# Fitting a minibinder to a helical face of serine acetyltransferase

The surface covered by this binder was mostly one helix of bacterial serine acetyltransferase, lined with tryptophan, leucine and phenylalanine and flanked by arginines. A neighboring loop added another leucine and tryptophan. The binder had 66 residues in three helices.

Target sequence: MNDMQSETPAVSADTPDWTRERPRALWDPSRRLLQCQRRYQAARSRSGFAAKWLRKWRALQHRFWSLVTQAEIPLNCDIGGGLKLPHPNGVVVHPRARIGPNCIIFQQVTLGTSSTRSGVPEIGGGVELGAGARVLGSVKIGDHAIIGANAVVVQDVPEAAIAVGIPARVIAKRW

Starting binder: DEEIEEEFRIMAELFKYLLKNPGKNGKPAKALFQLALQLARDYGGDSEAVQEFKQFLRRFLENVSS

Here is the predicted structure of the unmutated complex.
Amino acid sequence: MNDMQSETPAVSADTPDWTRERPRALWDPSRRLLQCQRRYQAARSRSGFAAKWLRKWRALQHRFWSLVTQAEIPLNCDIGGGLKLPHPNGVVVHPRARIGPNCIIFQQVTLGTSSTRSGVPEIGGGVELGAGARVLGSVKIGDHAIIGANAVVVQDVPEAAIAVGIPARVIAKRW
Amino acid sequence: DEEIEEEFRIMAELFKYLLKNPGKNGKPAKALFQLALQLARDYGGDSEAVQEFKQFLRRFLENVSS
């Protein structure tokens, strides 16, 4: 039996699996990018000259890996642990977007706004965003949803729904 | 701060690796190297790791400026 067809999700939507972000080598650009971000955010609560220097050092490292990956994921973005970026190129995340634990985001995904709608996306846990997907405006994507490649999501997507197309429509539920 | 000293060594190797990949050196990379040099100066350590990091960055920045 296949875990994707069970009543139990393959990952938690609530509890981050931090091993998903642990670098596998020195040259592991997507995981290194996230590691810098986590270390930067951990240093924000400290004060003093040394802490300030350390935050700048982490920001430098983040800029290095942002250049290598060609991802635009802001240092202060609210991202739950366990994020996977198999192909980080062209991923663009609005600074105020929220992403839950244990998501996977493929290449060329945009979490942003549009000229006709304010607000920013809120992405649940365990969500898969297919390559080239655009999630635009004040959109809530429920836990364990799957967004198809090149989908343009401008309306909420329920938990565990599979949404595809332009504009995206729910075509199935995972369970 | 032995962990930070090791990070200077690692970052030096990472910057060298970046330079060896074809066609990716330009104005965005120059600004990154300039920032790295400034942060190394602000750190103020005299260790071999810090000095080698600064020396590498200076040589790169001089070559790109010409």
């Amino acid at each position: 039996m296949n875990d994707m067809q069970s009543e139990t999700p393959a990952v938690s939507a609530d509890t981050p699996d931090w091993t998903r972000e642990r670098p596998r080598a020195l040259w592991d650009p997507s995981r290194r990018l996230l590691q810098c971000q986590r270390r930067y955010q951990a240093a924000r609560s400290r004060s003093g000259f040394a802490a300030k220097w350390l935050r700048k050092w982490r920001a430098l490292q983040h800029r290095f890996w942002s250049l290598v990956t060609q991802a635009e994921i802001p240092l202060n973005c609210d991202i739950g642990g366990g994020l996977k970026l198999p192909h980080p190129n062209g991923v663009v995340v609005h600074p105020r977007a929220r992403i839950g634990p244990n998501c996977i985001i493929f290449q060329q995904v945009t979490l942003g706004t549009s000229s006709t709608r304010s607000g920013v996306p809120e992405i649940g846990g365990g969500v898969e965003l297919g390559a080239g997907a655009r999630v635009l405006g004040s959109v809530k994507i429920g836990d364990h949803a799957i967004i198809g490649a090149n989908a343009v999501v401008v309306q909420d997507v329920p938990e565990a729904a599979i949404a595809v197309g332009i504009p995206a429509r729910v075509i199935a539920k995972r369970w | 701060d032995e962990e930070i000293e090791e990070e200077f060594r690692i970052m030096a190797e990472l910057f060298k690796y970046l330079l060896k990949n074809p066609g990716k050196n330009g104005k965005p990379a120059k600004a990154l190297f300039q920032l790295a040099l400034q942060l190394a100066r602000d750190y103020g350590g005299d260790s071999e790791a810090v000095q080698e990091f600064k020396q590498f960055l200076r040589r790169f920045l001089e070559n790109v400026s010409s």

All structures and outcomes here are model predictions, and experiments might show different effects. Each variant was made from the best design so far and compared with it. Mutations always refer to the binder.

## The hydrophobic face and its edges

In Y17D + L39F, the binder's Tyr17 had rested on target Trp27, and its Leu39 on target Lys56, Trp57 and Leu60, with a backbone hydrogen bond to Trp53. Predicted affinity was far lower. No reliable pose emerged, so the cause was uncertain: a ring may have crowded position 39, or aspartate may have suited the tryptophan poorly.

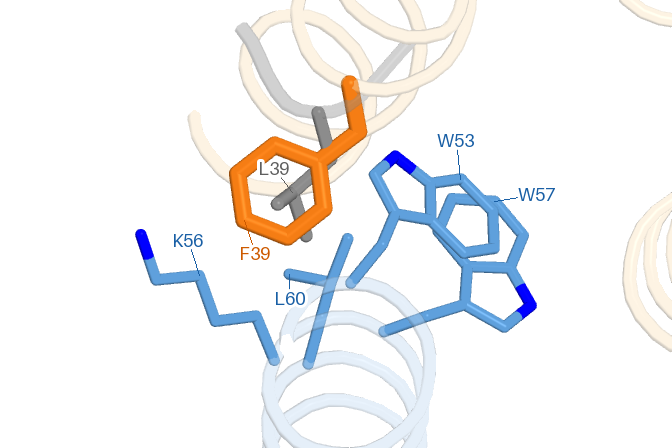
L39F beside target Trp53, Lys56, Trp57 and Leu60, with the old side chain gray, the new one orange and target residues blue. Each close-up shows one of several predicted models, with close polar atoms joined by dashes; the text follows the consensus of the predictions, so the two can differ.

L32K + Y43I replaced the binder's Leu32, which lay against target Leu60 and Phe64, and its Tyr43, which met target Trp53. This variant ranked far lower and could not be placed with confidence. Burying a lysine's charge among hydrophobic residues was a plausible cost, though it was not tested alone.

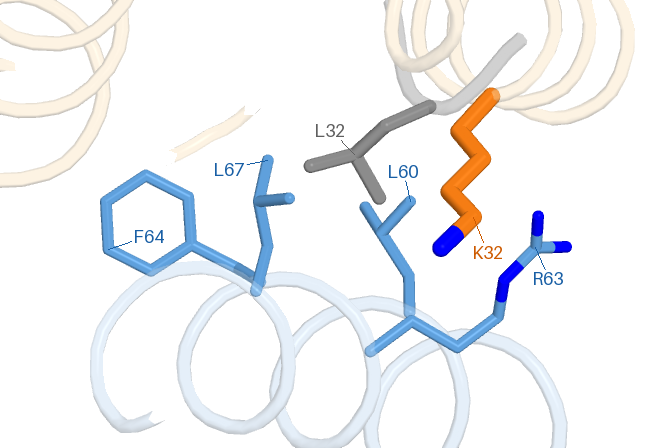
L32K laid onto the earlier design's pose, near target Leu60, Arg63, Phe64 and Leu67.

Y17H + L18F changed neighbors that touched target Trp27 and Phe64, respectively. Predicted affinity increased, and this became the best design so far. The binder's His17 kept the Trp27 contact, its Phe18 reached target Val68 as well as Phe64, and its Pro28 now met target Leu67. The larger ring probably covered more hydrophobic surface, although the pair shared the credit.

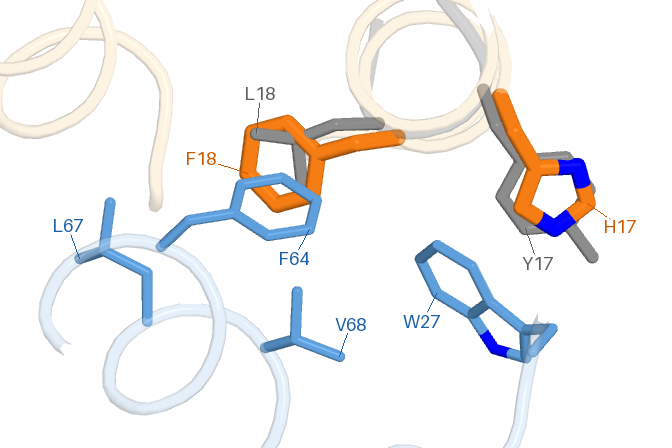
L18F and Y17H with target Trp27, Phe64, Leu67 and Val68.

Next came L14H + P28K + A29L + L35D. The binder's Leu14 had contacted target Leu26, Trp27, Phe64 and Trp65; its Pro28 touched target Leu67, its Ala29 grazed that residue, and its Leu35 lay on target Leu60. The set was predicted to be beneficial, and all four were carried forward.

The new His14 kept the leucine's partners, reached target Arg32 and hydrogen-bonded to the backbone of target Leu26. The binder's Asp35 formed a salt bridge with target Arg63, while positions 28 and 29 kept similar contacts. Polar pairing at the edges may have helped, but no mutation was isolated.

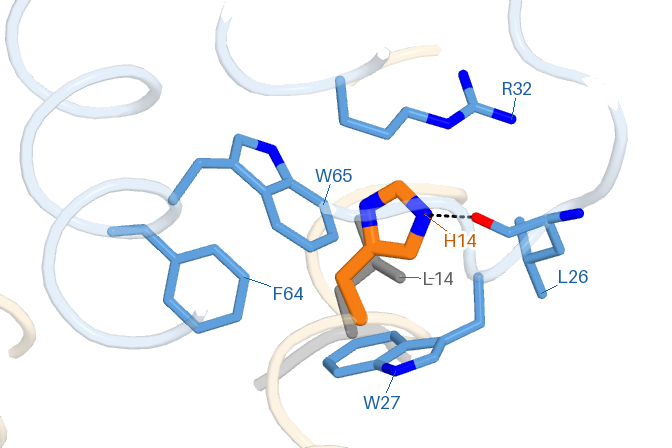
L14H among target Leu26, Trp27, Arg32, Phe64 and Trp65.

## Packing around target Phe64 and Trp53

L32I + D42E altered the binder's Leu32, then touching target Leu60, Arg63 and Phe64, and its Asp42, which skimmed target Trp53. The pair was predicted to be neutral and was not kept. Isoleucine retained those partners and added target Leu67, while glutamate stayed peripheral, so these similar side chains apparently did similar jobs.

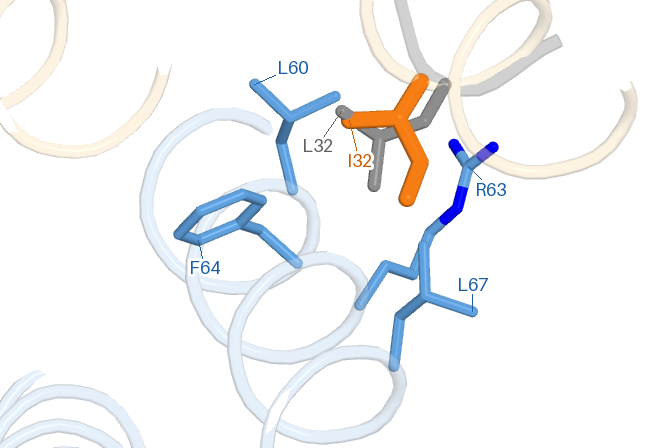
L32I with target Leu60, Arg63, Phe64 and Leu67.

F15A + F18N removed two binder rings from target Phe64, the second of which also touched Trp27 and Val68. Predicted affinity decreased sharply. Alanine scarcely reached Phe64, and asparagine lost Val68. Small or polar replacements probably left this hydrophobic patch poorly covered.

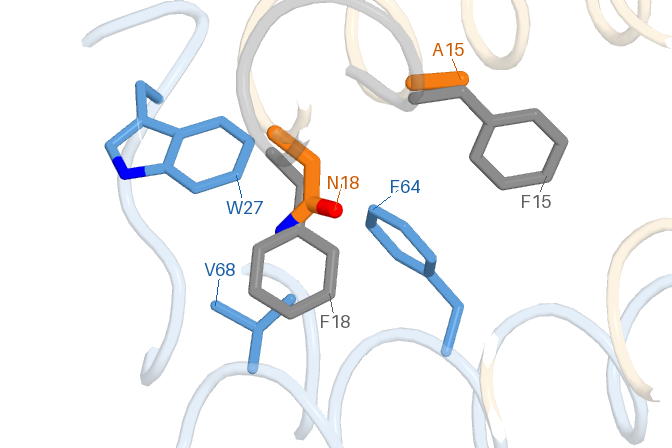
F18N and F15A near target Trp27, Phe64 and Val68.

In I4V + L32V + Y43W + F53L, the binder's Ile4 and Tyr43 had flanked target Trp53, its Leu32 sat on target Leu60, Arg63 and Phe64, and its Phe53 met target Trp57. The variant ranked much lower. All four replacements kept those partners, and the new tryptophan added target Phe49 and Ala50, but the binder's Ala36 lost target Leu60. Shrinking three hydrophobic residues may have loosened the packing.

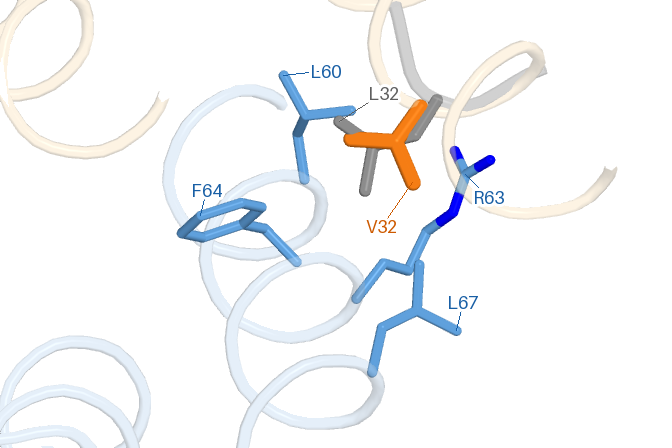
L32V against target Leu60, Arg63, Phe64 and Leu67.

## The first helix and the charged rim

E3Q + I10E changed the binder's Glu3, which had no stable contact, and its Ile10, which brushed target Leu26. Predicted affinity was essentially unchanged. The new Glu10 formed a salt bridge with target Arg32, but the binder's His14 lost that arginine and its hydrogen bond to the target backbone, perhaps an even trade.

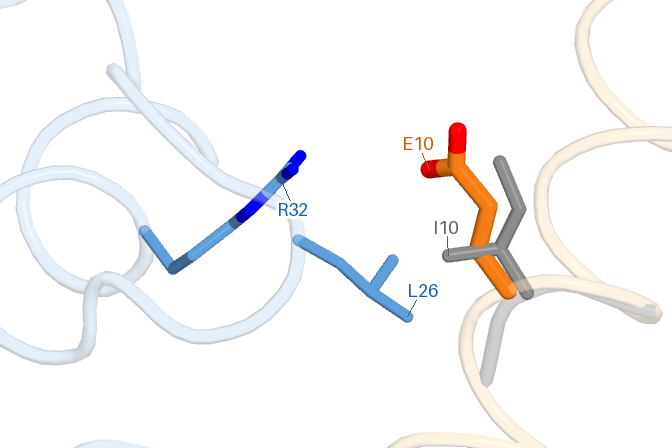
I10E near target Leu26 and Arg32.

E7I + L29Y replaced the binder's Glu7, which formed salt bridges with target Arg39 and Arg58 and hydrogen bonds with Trp57 and Gln61, and its Leu29, which grazed target Leu67. The pair was predicted to be harmful. Isoleucine merely leaned on Trp57, and tyrosine on Leu67. Losing the polar network was the likelier cause.

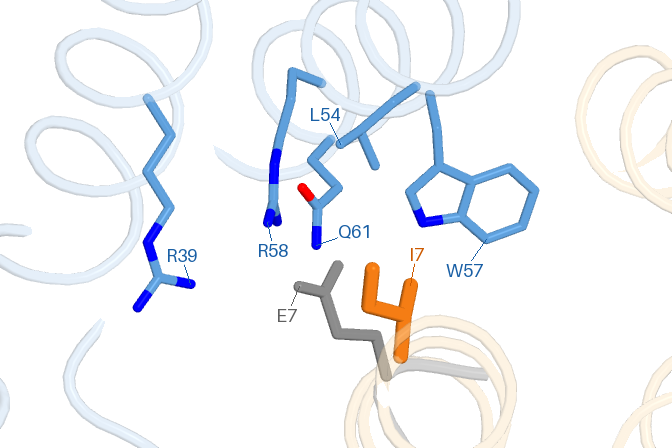
E7I with target Arg39, Leu54, Trp57, Arg58 and Gln61.

With E13I + Y43L, the binder gave up Glu13, barely within reach of target Leu26, and Tyr43, on target Trp53. The ranking hardly moved. Position 13 stayed marginal and leucine still met Trp53, suggesting that position 43 did not require a ring.

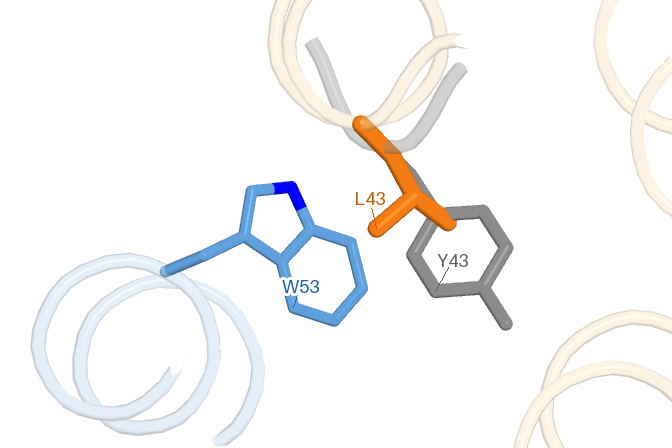
Y43L beside target Trp53.

I10E + G23P paired the binder's Ile10, lightly touching target Leu26, with its loop residue Gly23, which had no lasting contact. The changes were predicted to be harmless, but brought no gain. Glutamate only grazed target Arg32 this time, so its salt bridge looked unreliable, and proline stayed out of the interface.

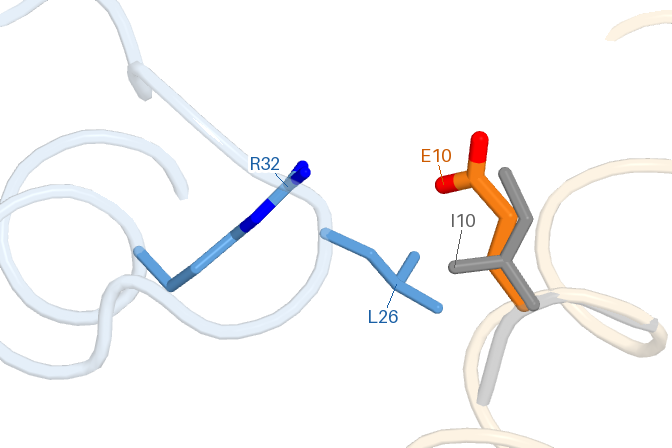
I10E alongside target Leu26 and Arg32.

E5D + I10E again replaced the binder's Ile10 beside target Leu26, along with its Glu5, which lacked a steady partner. Predicted affinity held level. Aspartate made no stable contact, and glutamate skimmed target Arg32. As in both other I10E variants, the binder's His14 lost its hydrogen bond, which therefore seemed dispensable.

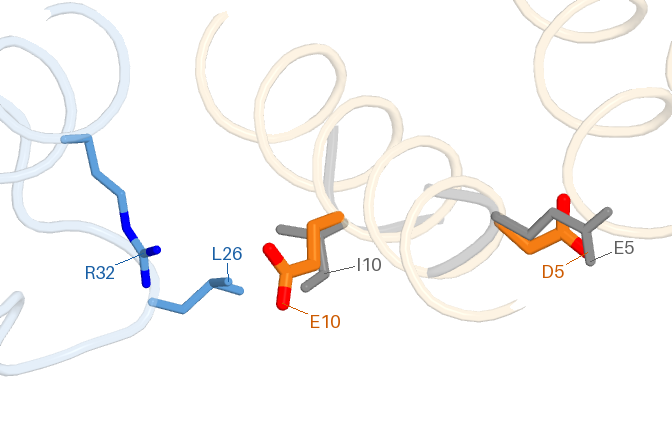
I10E and E5D, with target Leu26 and Arg32.

In I4K + F8L + I10T + A36V, the binder's Ile4 and Phe8 had covered target Trp53, with Phe8 also on Trp57; its Ile10 brushed target Leu26, and its Ala36 touched target Leu60. Predicted affinity was lower. Lysine left the interface and leucine kept only Trp57, while threonine and valine retained the old contacts. Uncovering Trp53 probably hurt, though valine's extra bulk could also have contributed.

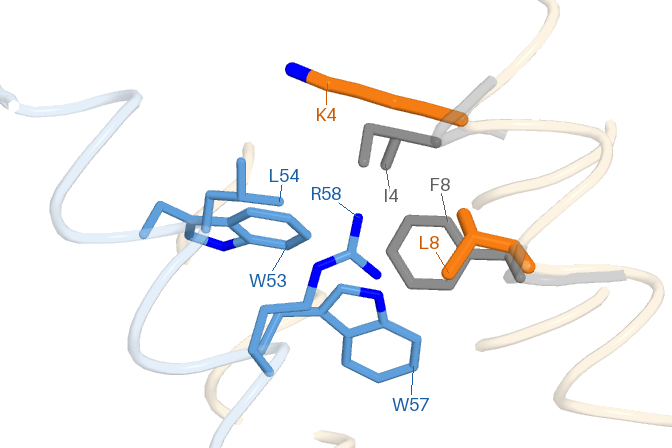
F8L and I4K near target Trp53, Leu54, Trp57 and Arg58.

D1S + E7Q + H14L + D35Q changed the binder's noncontacting Asp1 and its polar links: Glu7 to target Arg39, Arg58, Trp57 and Gln61, His14 to the target loop, and Asp35 to target Arg63. The variant ranked about the same. The new Gln7 hydrogen-bonded to target Trp57, Arg58 and Gln61, and Gln35 to target Arg63, while leucine kept the hydrophobic contacts at position 14. Hydrogen bonds apparently could substitute for salt bridges here.

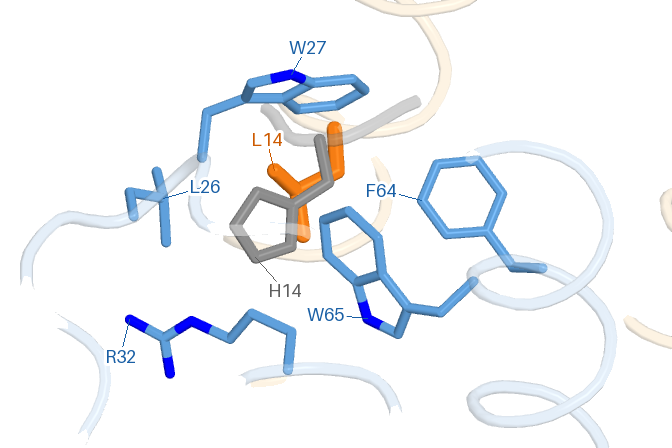
H14L among target Leu26, Trp27, Arg32, Phe64 and Trp65.

## Side-chain size along the target helix

F15L + L29F + Y43F + F53L altered binder residues that touched target Phe64, Leu67 (faintly), Trp53 and Trp57, respectively. The combination was predicted to be strongly deleterious. The new Phe29 reached target Phe64, Leu67 and Val68, and positions 43 and 53 kept their partners, but the binder's Leu15 lost steady contact. Shrinking the binder's Phe15 or Phe53 was suspect, since each had figured in another large drop.

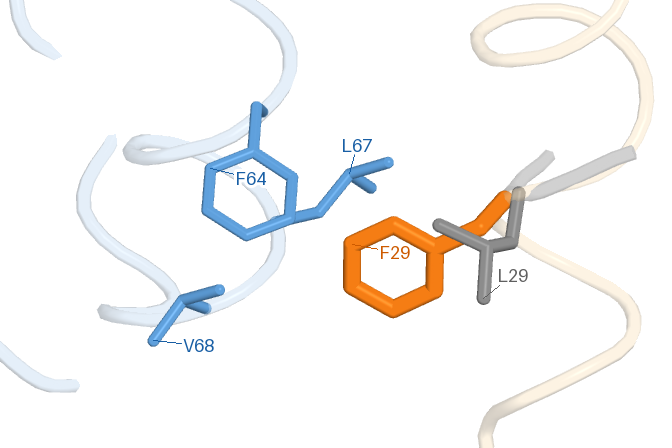
L29F with target Phe64, Leu67 and Val68.

L39A + Y43D replaced the binder's Leu39, nestled among target Trp53, Lys56, Trp57 and Leu60, and its Tyr43, also on Trp53. Predicted affinity decreased steeply. Neither replacement held a contact, and the binder's Phe8 lost both target tryptophans. Stripping away this much hydrophobic surface probably let the binder shift.

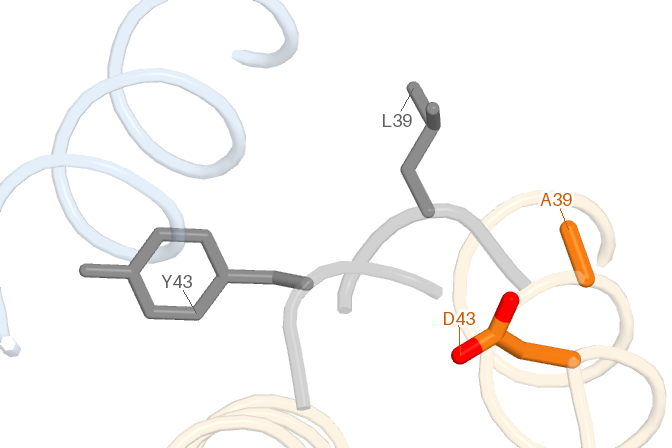
L39A and Y43D, with the old binder laid onto the new pose and no target residue close enough to draw.

L32I + A36V changed two binder residues on target Leu60, the first also touching Arg63 and Phe64. This variant ranked lower. Valine added target Trp57, isoleucine traded Leu60 for Leu67, and the binder's Met11 and His14 lost target Phe64. Because L32I had appeared in a neutral variant, valine was the likelier cause, perhaps wedging the surfaces apart.

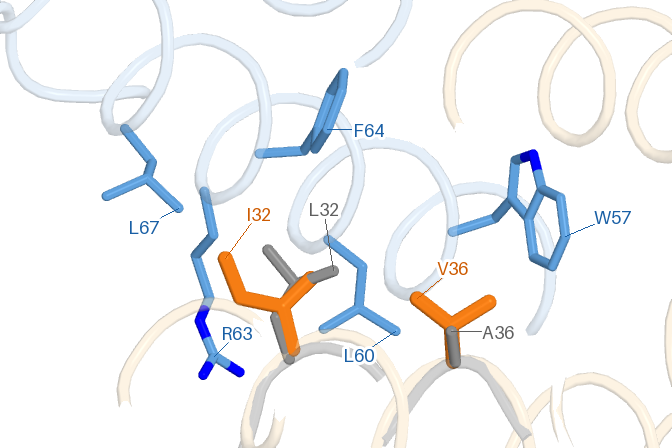
L32I and A36V with target Trp57, Leu60, Arg63, Phe64 and Leu67.

Y43F + F53Y exchanged the binder's rings on target Trp53 and Trp57. The swap was predicted to be neutral. Both contacts survived, suggesting that a hydroxyl mattered little at either position.

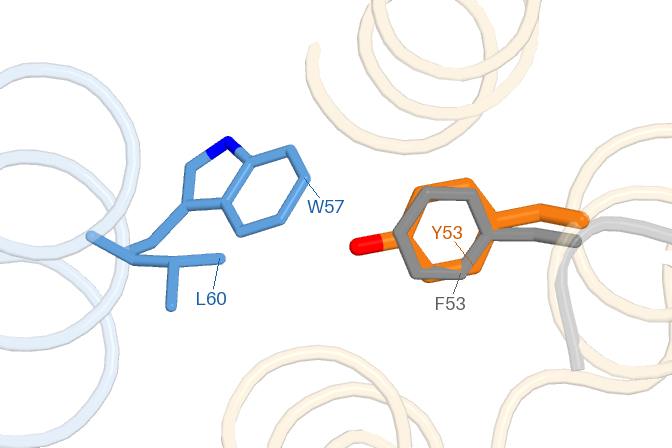
F53Y near target Trp57 and Leu60.

## What this target wants from a binder

The best design overall carried L14H + Y17H + L18F + P28K + A29L + L35D. It ranked far higher than the start, with a confidently predicted interface.

Final binder: DEEIEEEFRIMAEHFKHFLKNPGKNGKKLKALFQDALQLARDYGGDSEAVQEFKQFLRRFLENVSS

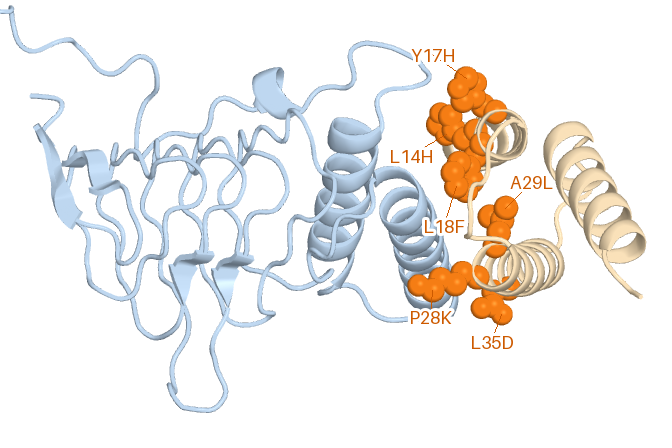
The whole final complex, with the target pale blue, the binder pale orange and side chains differing from the start as orange spheres.

The predictions favored continuous hydrophobic cover of the target helix. Around target Phe64, that meant phenylalanines at binder positions 15 and 18, leucine or isoleucine at 32, and histidine or leucine at 14. Around target Trp53 and Trp57, it meant the binder's Ile4, Phe8 and Leu39, with tyrosine, phenylalanine or leucine at 43 and phenylalanine or tyrosine at 53. The binder's Met11, never varied, spanned the two patches.

At the rim, the predictions favored glutamate or glutamine at binder position 7 and aspartate or glutamine at 35, facing target arginines. They argued against burying charges, shrinking the central hydrophobic residues, removing polarity at position 7 or enlarging the binder's Ala36. Since mutations always came in groups, these preferences remain inferences.